# Side-chain substitutions in a nanobody against a DUF6894 family protein

Target, a DUF6894 family protein from Hyphomicrobiales: MPHYFFDIQDDHHCAYDDIGFDCDDVEAVRCHALAALPTLARDAGPDGDRQVISVLVRDAEGGRILKASLTLTVEWDETAGSPPDDPSS

Starting nanobody (numbered sequentially, like the target): QVQLVESGGGSVQAGGSLRLSCAASGKTLSDFNLGWFRQAPGKEREGVAALRTAFNMAYYADSVKGRFTVSLDNAKNTVYLQMNSLKPEDTALYYCAAVERHFIFKLDESDFDYWGQGTQVTVSA

Structure prediction before any mutation:
Amino acid sequence: MPHYFFDIQDDHHCAYDDIGFDCDDVEAVRCHALAALPTLARDAGPDGDRQVISVLVRDAEGGRILKASLTLTVEWDETAGSPPDDPSS
Amino acid sequence: QVQLVESGGGSVQAGGSLRLSCAASGKTLSDFNLGWFRQAPGKEREGVAALRTAFNMAYYADSVKGRFTVSLDNAKNTVYLQMNSLKPEDTALYYCAAVERHFIFKLDESDFDYWGQGTQVTVSA
């Protein structure tokens, strides 16, 4: 059965999967990656006005299979008593 | 803090089945990576199974693959290890373990922070 590794990347870190997962269906691999993204975003918590969480899937030979991402954004309305500008976000 | 309590251990003849339970209090197990470990007499503790709950993915050691199944019951806040086709070499003290979901995942006892007391499984020939 093919073996895949599910790495996690956010704006600050990359965490490598040293265990991996046996799967014989690439669509199931895609579904596992997508299903994790909301939970991973919740775990990371709020991080400015733009945040990207990604799952990168590699095969046993190190070949990239897919990258699934979730992007969270906040856009402020200029007329609604905006918060202070954040030069680093 | 999460507290883990194992149960379901016991004695069984080879070819038999047991289901271990690990009930948690204090925190919700679906917020953790979960593992089952075992230590046979005179051996180092080894990883048996793990569950990466964010991905809903289970991992098994080669020695138990196809015979053991890990699962999580969210309603009961309990993780299970179903052990089928048991062999005398499965005789060990079995531990439930948990760690908050860090961005690094390894099946190594040093990566788990919370441990149960262990439950004995004895498989006679």

All structures and effects on binding described here were computed, not measured.

## 1. Tyr59Leu

The Tyr59Leu mutant was a much poorer predicted binder than the starting design, which remained the reference. Tyr59, in the binder's CDR2, had rested against Ile19 in a target loop. With leucine, the complex could not be modelled reliably, suggesting that a smaller aliphatic group cannot replace the broad aromatic ring.

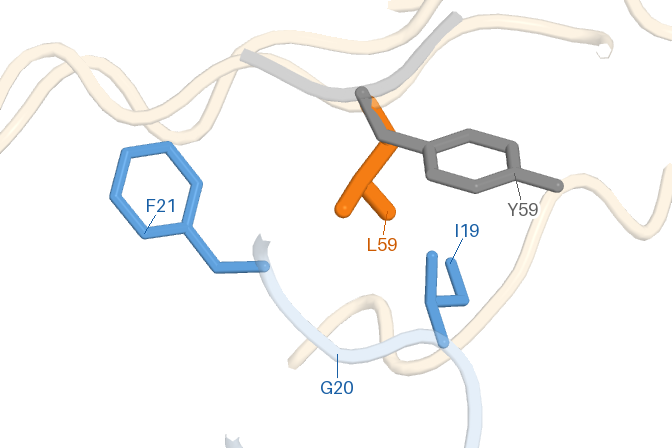
Tyr59Leu overlaid on the reference pose near target Ile19, Gly20 and Phe21, with the old side chain gray, the new one orange and target residues blue. Here and below, any dashes link polar atoms that lie close in one sampled model; the discussion ignores those that don't recur across predictions.

## 2. Arg101Asn

Arg101Asn, in CDR3, greatly improved predicted binding, and this mutant became the reference. The arginine had formed a salt bridge with Asp43 on the target helix, but also lay close to the positively charged target Arg42. Asparagine made no persistent contact. Instead, neighbouring binder His102 settled against target Thr39 and hydrogen-bonded to Asp43, while binder Lys106 gained a salt bridge to target Asp18. Relief of charge repulsion, together with these new contacts, probably outweighed the lost ion pair.

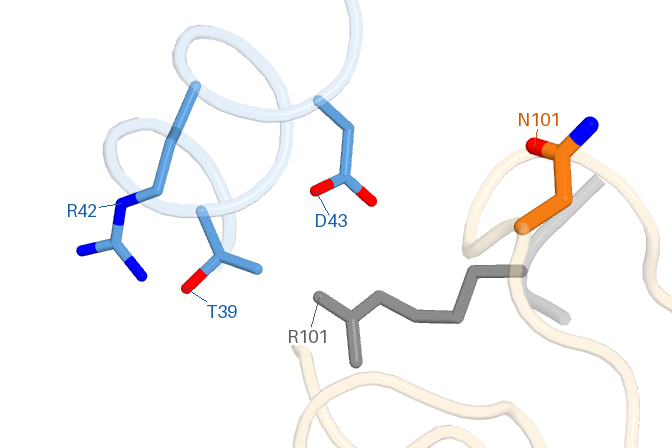
Arg101Asn beside target Thr39, Arg42 and Asp43.

## 3. Arg52Lys

Arg52Lys was expected to reduce affinity and was not retained. In CDR2, Arg52 had both hydrogen-bonded to the backbone of target Phe6 and formed a salt bridge with target Asp17. Lysine kept the backbone bond but lost the bridge. New contacts, from the lysine to target Phe21 and from binder Phe55 to target Ala33, apparently did not compensate. Arginine's branched guanidinium group can probably serve both partners more readily than a single amino group.

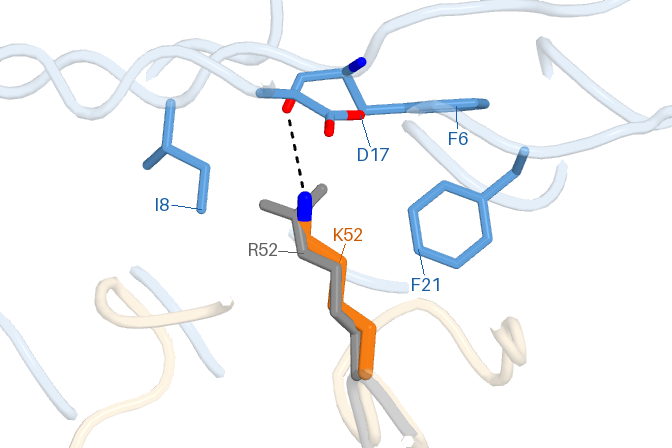
Arg52Lys with target Phe6, Ile8, Asp17 and Phe21.

## 4. Phe55Val

The Phe55Val mutant ranked far worse than the reference. Phe55, in CDR2, had occupied a hydrophobic pocket between target strand residues Phe6, Ile8 and Val55 and helix residues Ala36 and Leu40, with a backbone hydrogen bond to target His32. The mutant gave no dependable model of the complex, probably because valine is too short to fill this space.

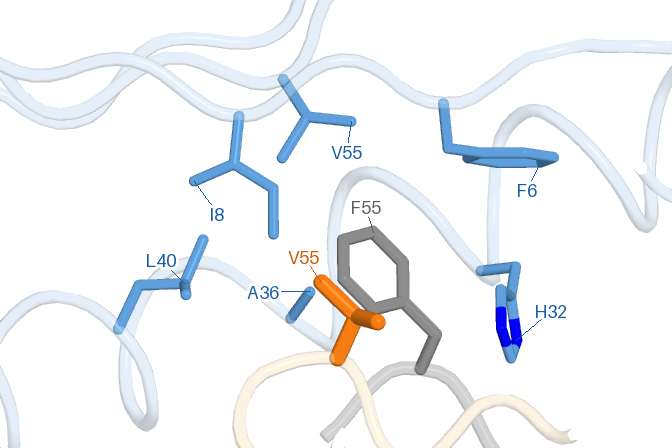
Phe55Val among target Phe6, Ile8, His32, Ala36, Leu40 and Val55.

## 5. Phe103Gly

Predicted binding fell sharply with Phe103Gly. This CDR3 ring had lain against Ile8 and Ile53 on the target's strands, whereas glycine only grazed target Ala15 and Tyr16. Binder His102 also lost its hold on the helix, and binder Phe55 its contact with target Leu40. Among the contacts gained was an unfavourable approach of binder Asp31 to target Asp43. Removing the side chain probably cost both hydrophobic burial and support for the loop.

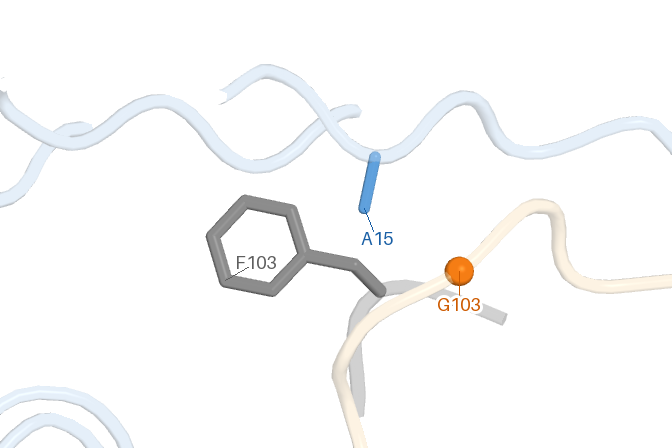
Phe103Gly near target Ala15, with the reference binder overlaid on the mutant pose.

## 6. Tyr59Leu

Tyr59Leu, now made in the reference carrying Asn101, again gave a much poorer predicted binder. Here the tyrosine had covered target Ile19, Gly20 and Phe21, and leucine once more left the binding mode uncertain. The change in CDR3 had evidently not eased the dependence on this CDR2 residue.

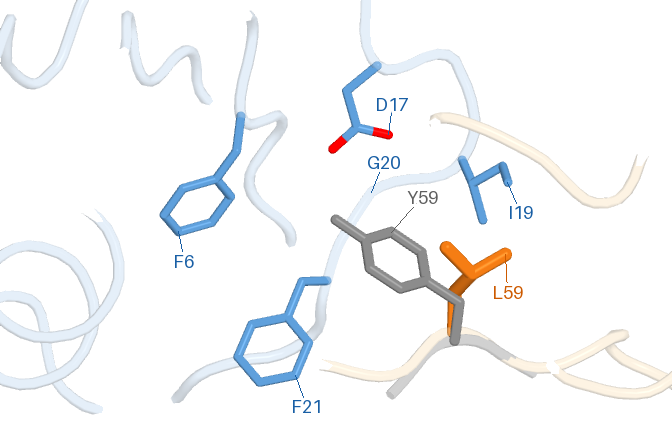
Tyr59Leu overlaid on the reference pose near target Phe6, Asp17, Ile19, Gly20 and Phe21.

## 7. His102Arg

His102Arg left predicted binding essentially unchanged, so histidine was kept. It had touched target Thr39 and Asp43 and hydrogen-bonded to the latter. Arginine formed a salt bridge with Asp43, and binder Ala54 and Phe103 gained contact with target Leu40, but the new charge sat near target Arg42. Attraction and repulsion may have roughly cancelled.

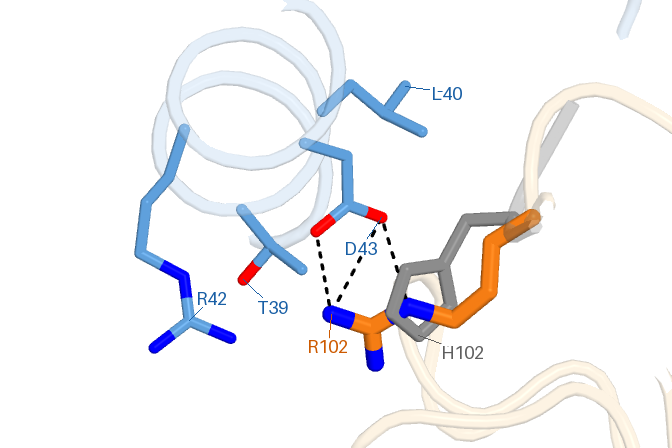
His102Arg beside target Thr39, Leu40, Arg42 and Asp43.

## 8. Phe55Tyr

Phe55Tyr was expected to reduce affinity severely. Although it added only a hydroxyl to the ring in the target's hydrophobic pocket, no trustworthy binding mode emerged. Burying a hydroxyl among residues such as target Phe6, Ile8 and Val55 would require both extra room and a hydrogen-bond partner, and the pocket may offer neither.

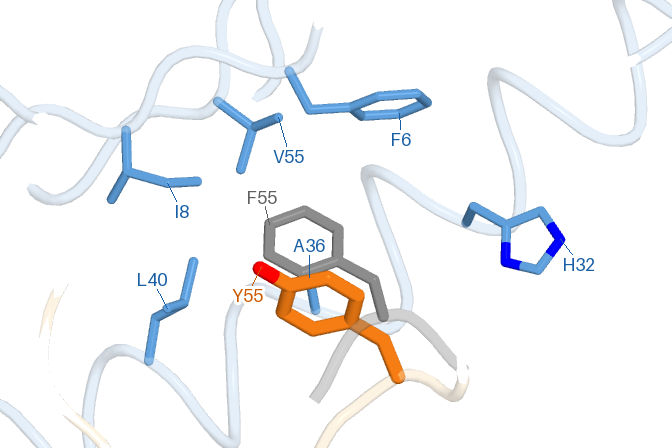
Phe55Tyr among target Phe6, Ile8, His32, Ala36, Leu40 and Val55.

## 9. Asn56Ala

The Asn56Ala mutant ranked about level with the reference and was not carried forward. Both residues at this CDR2 position made only glancing contact with target His32. The amide therefore seemed to contribute little, despite lying directly beside binder Phe55.

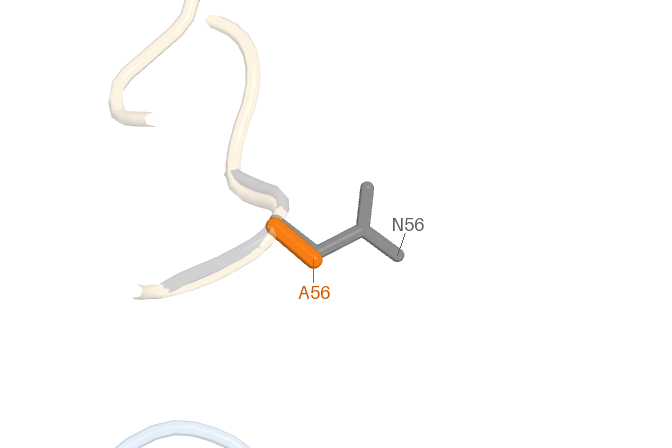
Asn56Ala, with no target residue close enough to be drawn.

## 10. Phe105Trp

Phe105Trp produced a better predicted binder, which became the reference and carried Asn101 forward with it. Both the old and new CDR3 rings lay against target Ile19, and the salt bridge from binder Lys106 to target Asp18 disappeared. The contacts alone did not explain the gain, although the larger indole may cover the isoleucine more fully.

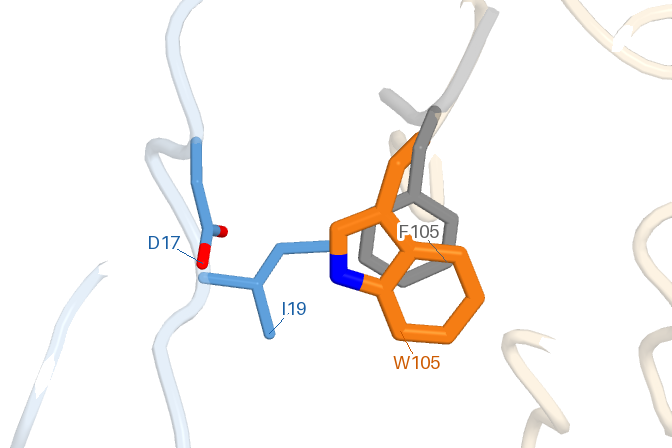
Phe105Trp beside target Asp17 and Ile19.

## 11. Phe55Ile

Phe55Ile greatly reduced predicted binding. Isoleucine still reached target Ile8 and Ala36, but not the rest of the pocket, and the binder shifted on the target. Binder Arg52 lost its bonds to target Phe6 and Asp17, and binder Met57 left target Phe21. CDR3 picked up contacts with target Ile8, Leu40 and Asp43, but these did not make up the loss. The phenyl ring thus appeared to position much of CDR2, a role that hydrophobicity alone could not fulfil.

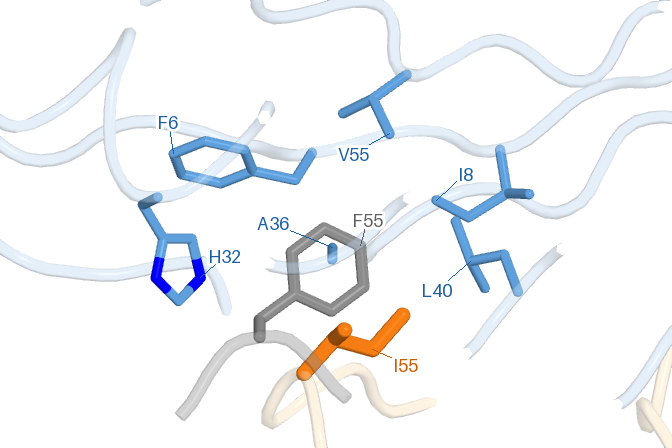
Phe55Ile among target Phe6, Ile8, His32, Ala36, Leu40 and Val55.

## 12. Tyr59Asp

The Tyr59Asp mutant ranked far below the reference. Aspartate still touched target Ile19, but binder Leu107 no longer did, while binder His102 and Phe103 gained contacts with target Leu40 and His13, respectively. A small, charged carboxylate is a poor cover for an isoleucine. Together with the leucine mutants, this suggested a need for a large aromatic surface at binder position 59.

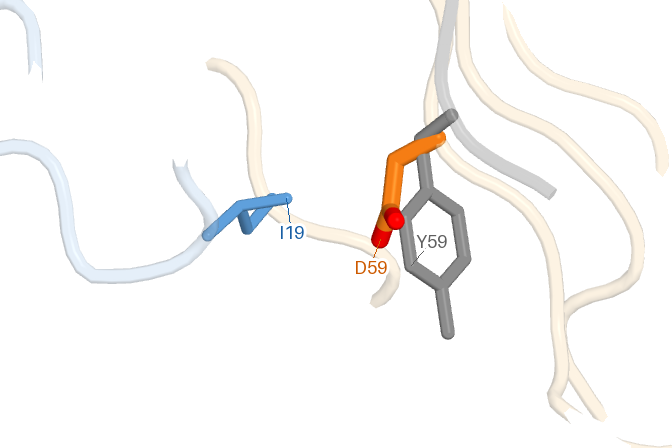
Tyr59Asp beside target Ile19.

## 13. Phe103Tyr

Phe103Tyr made little difference to predicted binding, and the reference stood. Tyrosine preserved the ring's contacts with target Ile8 and Ala15, extended to target Asp10 and His13, and hydrogen-bonded to Asp10. Unlike the pocket around binder Phe55, this site offered the hydroxyl a partner. The new bond may simply have repaid the cost of taking these polar groups out of water.

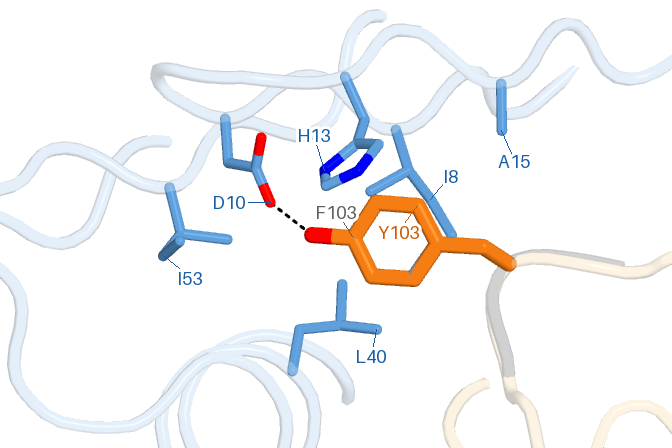
Phe103Tyr with target Ile8, Asp10, His13, Ala15, Leu40 and Ile53.

## 14. Trp105Tyr

Trp105Tyr gave a much poorer predicted binder. Tyrosine kept the contact with target Ile19 and added hydrogen bonds to target Asp17 and the backbone of target Asp18, but binder Leu107 lost its contact with Ile19. Since phenylalanine had also ranked below tryptophan, ring size probably mattered. The hydroxyl may additionally have drawn the ring towards polar partners at the expense of the hydrophobic cluster.

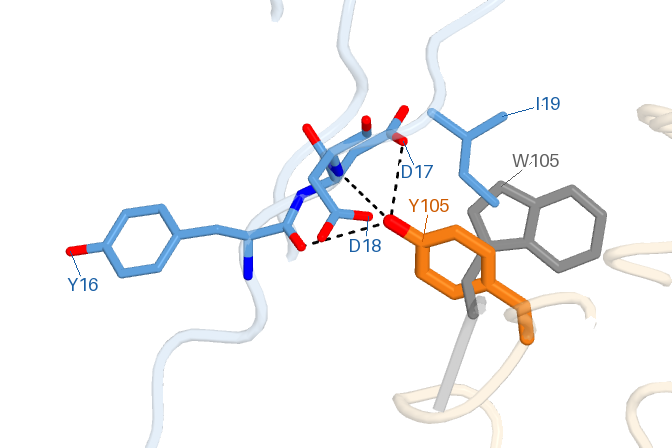
Trp105Tyr beside target Tyr16, Asp17, Asp18 and Ile19.

## 15. Ala54Lys

With Ala54Lys, predicted binding was strongly reduced. The small CDR2 alanine had sat against Thr39 on the target helix, and the lysine mutant could not be placed on the target with confidence. A long cationic side chain may have crowded the helix or been repelled by target Arg42.

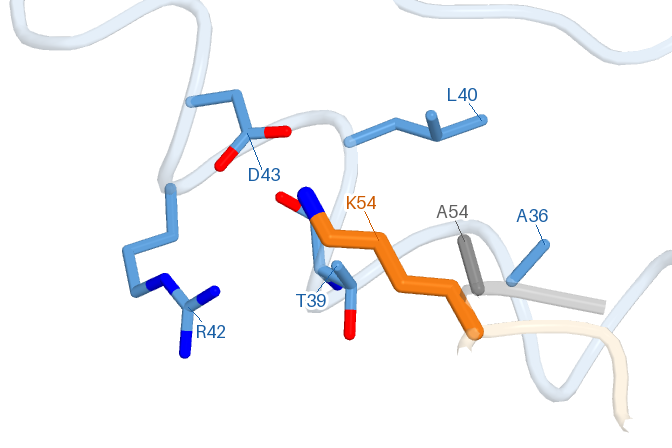
Ala54Lys overlaid on the reference pose near target Ala36, Thr39, Leu40, Arg42 and Asp43.

## 16. His102Ala

The His102Ala mutant ranked far worse. Alanine gave up the contact with target Thr39 and the hydrogen bond to target Asp43, which it now only brushed. The binder moved, bringing its Phe103 against target Leu40 and Asp43. As arginine had been tolerated, this position seemed to need a side chain long enough to donate a hydrogen bond to Asp43.

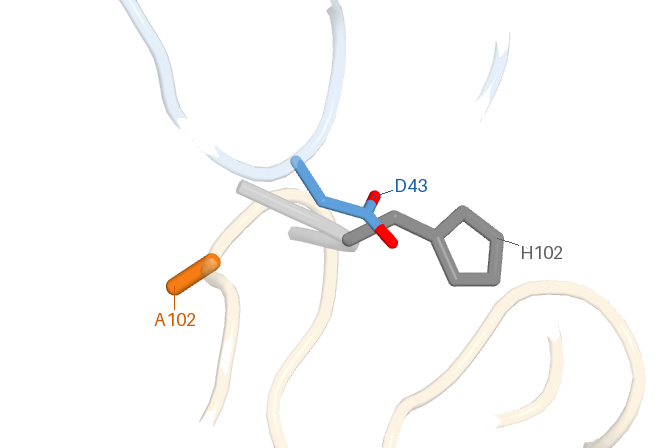
His102Ala near target Asp43, with the reference binder overlaid on the mutant pose.

## 17. Phe55Trp

Phe55Trp was expected to reduce affinity greatly. The contacts of the phenyl ring gave way to an unreliable model of the complex, probably because the indole was too bulky for the space between the target's helix and strands. Smaller, larger and more polar replacements had all ranked far worse, pointing to a pocket closely matched to phenylalanine.

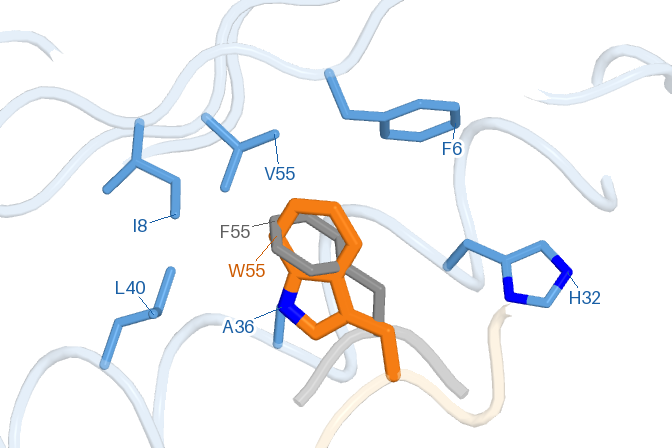
Phe55Trp overlaid on the reference pose among target Phe6, Ile8, His32, Ala36, Leu40 and Val55.

## 18. Phe103Leu

Predicted binding was about the same with Phe103Leu, and phenylalanine was kept. Leucine made the same contacts with target Ile8 and Ala15. This patch appeared to need hydrophobic bulk without requiring an aromatic ring.

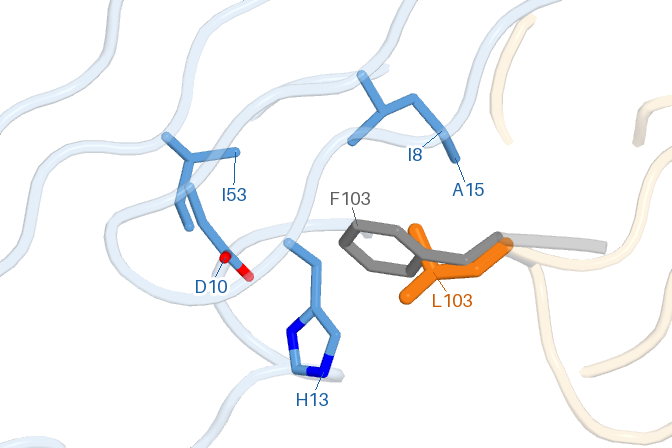
Phe103Leu with target Ile8, Asp10, His13, Ala15 and Ile53.

## 19. Phe103Gly

Phe103Gly, this time in the reference carrying Trp105, again gave a far poorer predicted binder. Contact with target Ile8 vanished, leaving only a light touch on target Ala15 and Tyr16, and the binder shifted. Binder Phe55 lost contact with target Leu40, binder His102 its bond to target Asp43, and binder Leu107 its contact with target Ile19. These scattered losses suggested that a sizeable side chain here steadies the wider interface.

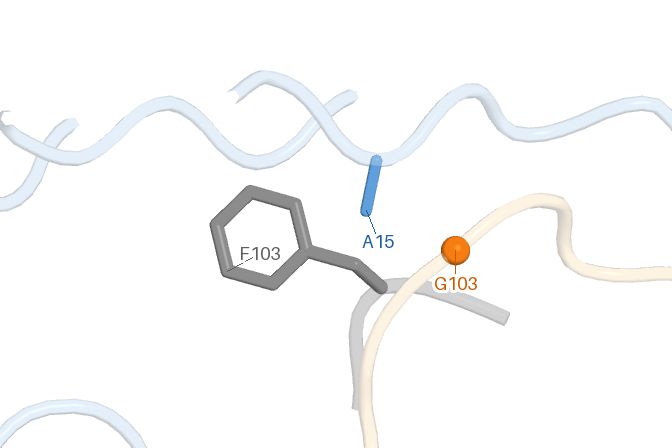
Phe103Gly near target Ala15, with the reference binder overlaid on the mutant pose.

## The final design and what the target favours

The best design was Arg101Asn/Phe105Trp, a far better predicted binder than the starting nanobody, with a confidently modelled interface.

Final sequence: QVQLVESGGGSVQAGGSLRLSCAASGKTLSDFNLGWFRQAPGKEREGVAALRTAFNMAYYADSVKGRFTVSLDNAKNTVYLQMNSLKPEDTALYYCAAVENHFIWKLDESDFDYWGQGTQVTVSA

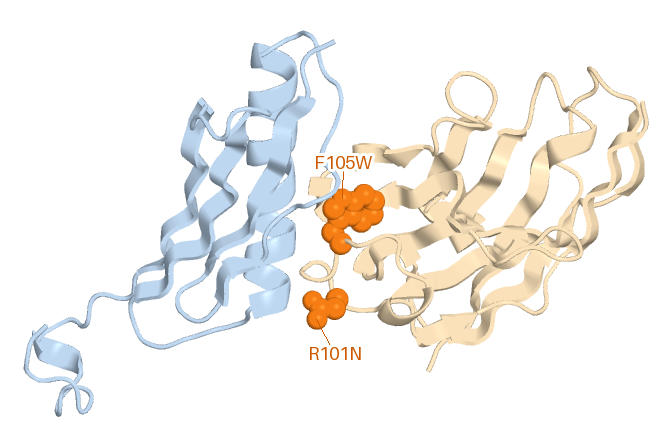
The final complex, with the target pale blue, the binder pale orange and the substituted side chains Asn101 and Trp105 as orange spheres.

The predictions favoured an interface built on three hydrophobic sites. The pocket lined by target Phe6, Ile8, Ala36, Leu40 and Val55 accepted only phenylalanine among the residues tried at binder position 55. Target Ile19 was best covered by binder Tyr59 and Trp105, accompanied by Leu107. The patch at target Ile8 and Ala15 was more permissive, taking phenylalanine, tyrosine or leucine at binder position 103.

Around these sites, the predictions favoured arginine at binder position 52, linking the target's Phe6 backbone and Asp17, and a donor such as histidine or arginine at binder position 102, facing target Asp43. Near the target helix, neutral asparagine was preferred to arginine at binder position 101, and alanine to lysine at 54, while the amide at 56 was dispensable. Binder Met57 against target Phe6, Phe21 and His32, and the salt bridges from binder Asp31 to target Arg42 and binder Lys65 to target Asp22, were present in the final model but were never tested by substitution.

The changes to avoid, according to the predictions, were reshaping binder Phe55, shrinking the rings around target Ile19, stripping the side chain from binder position 102 or 103, and placing positive charge at binder position 54 or 101. An added hydrogen bond or salt bridge did not by itself improve predicted binding.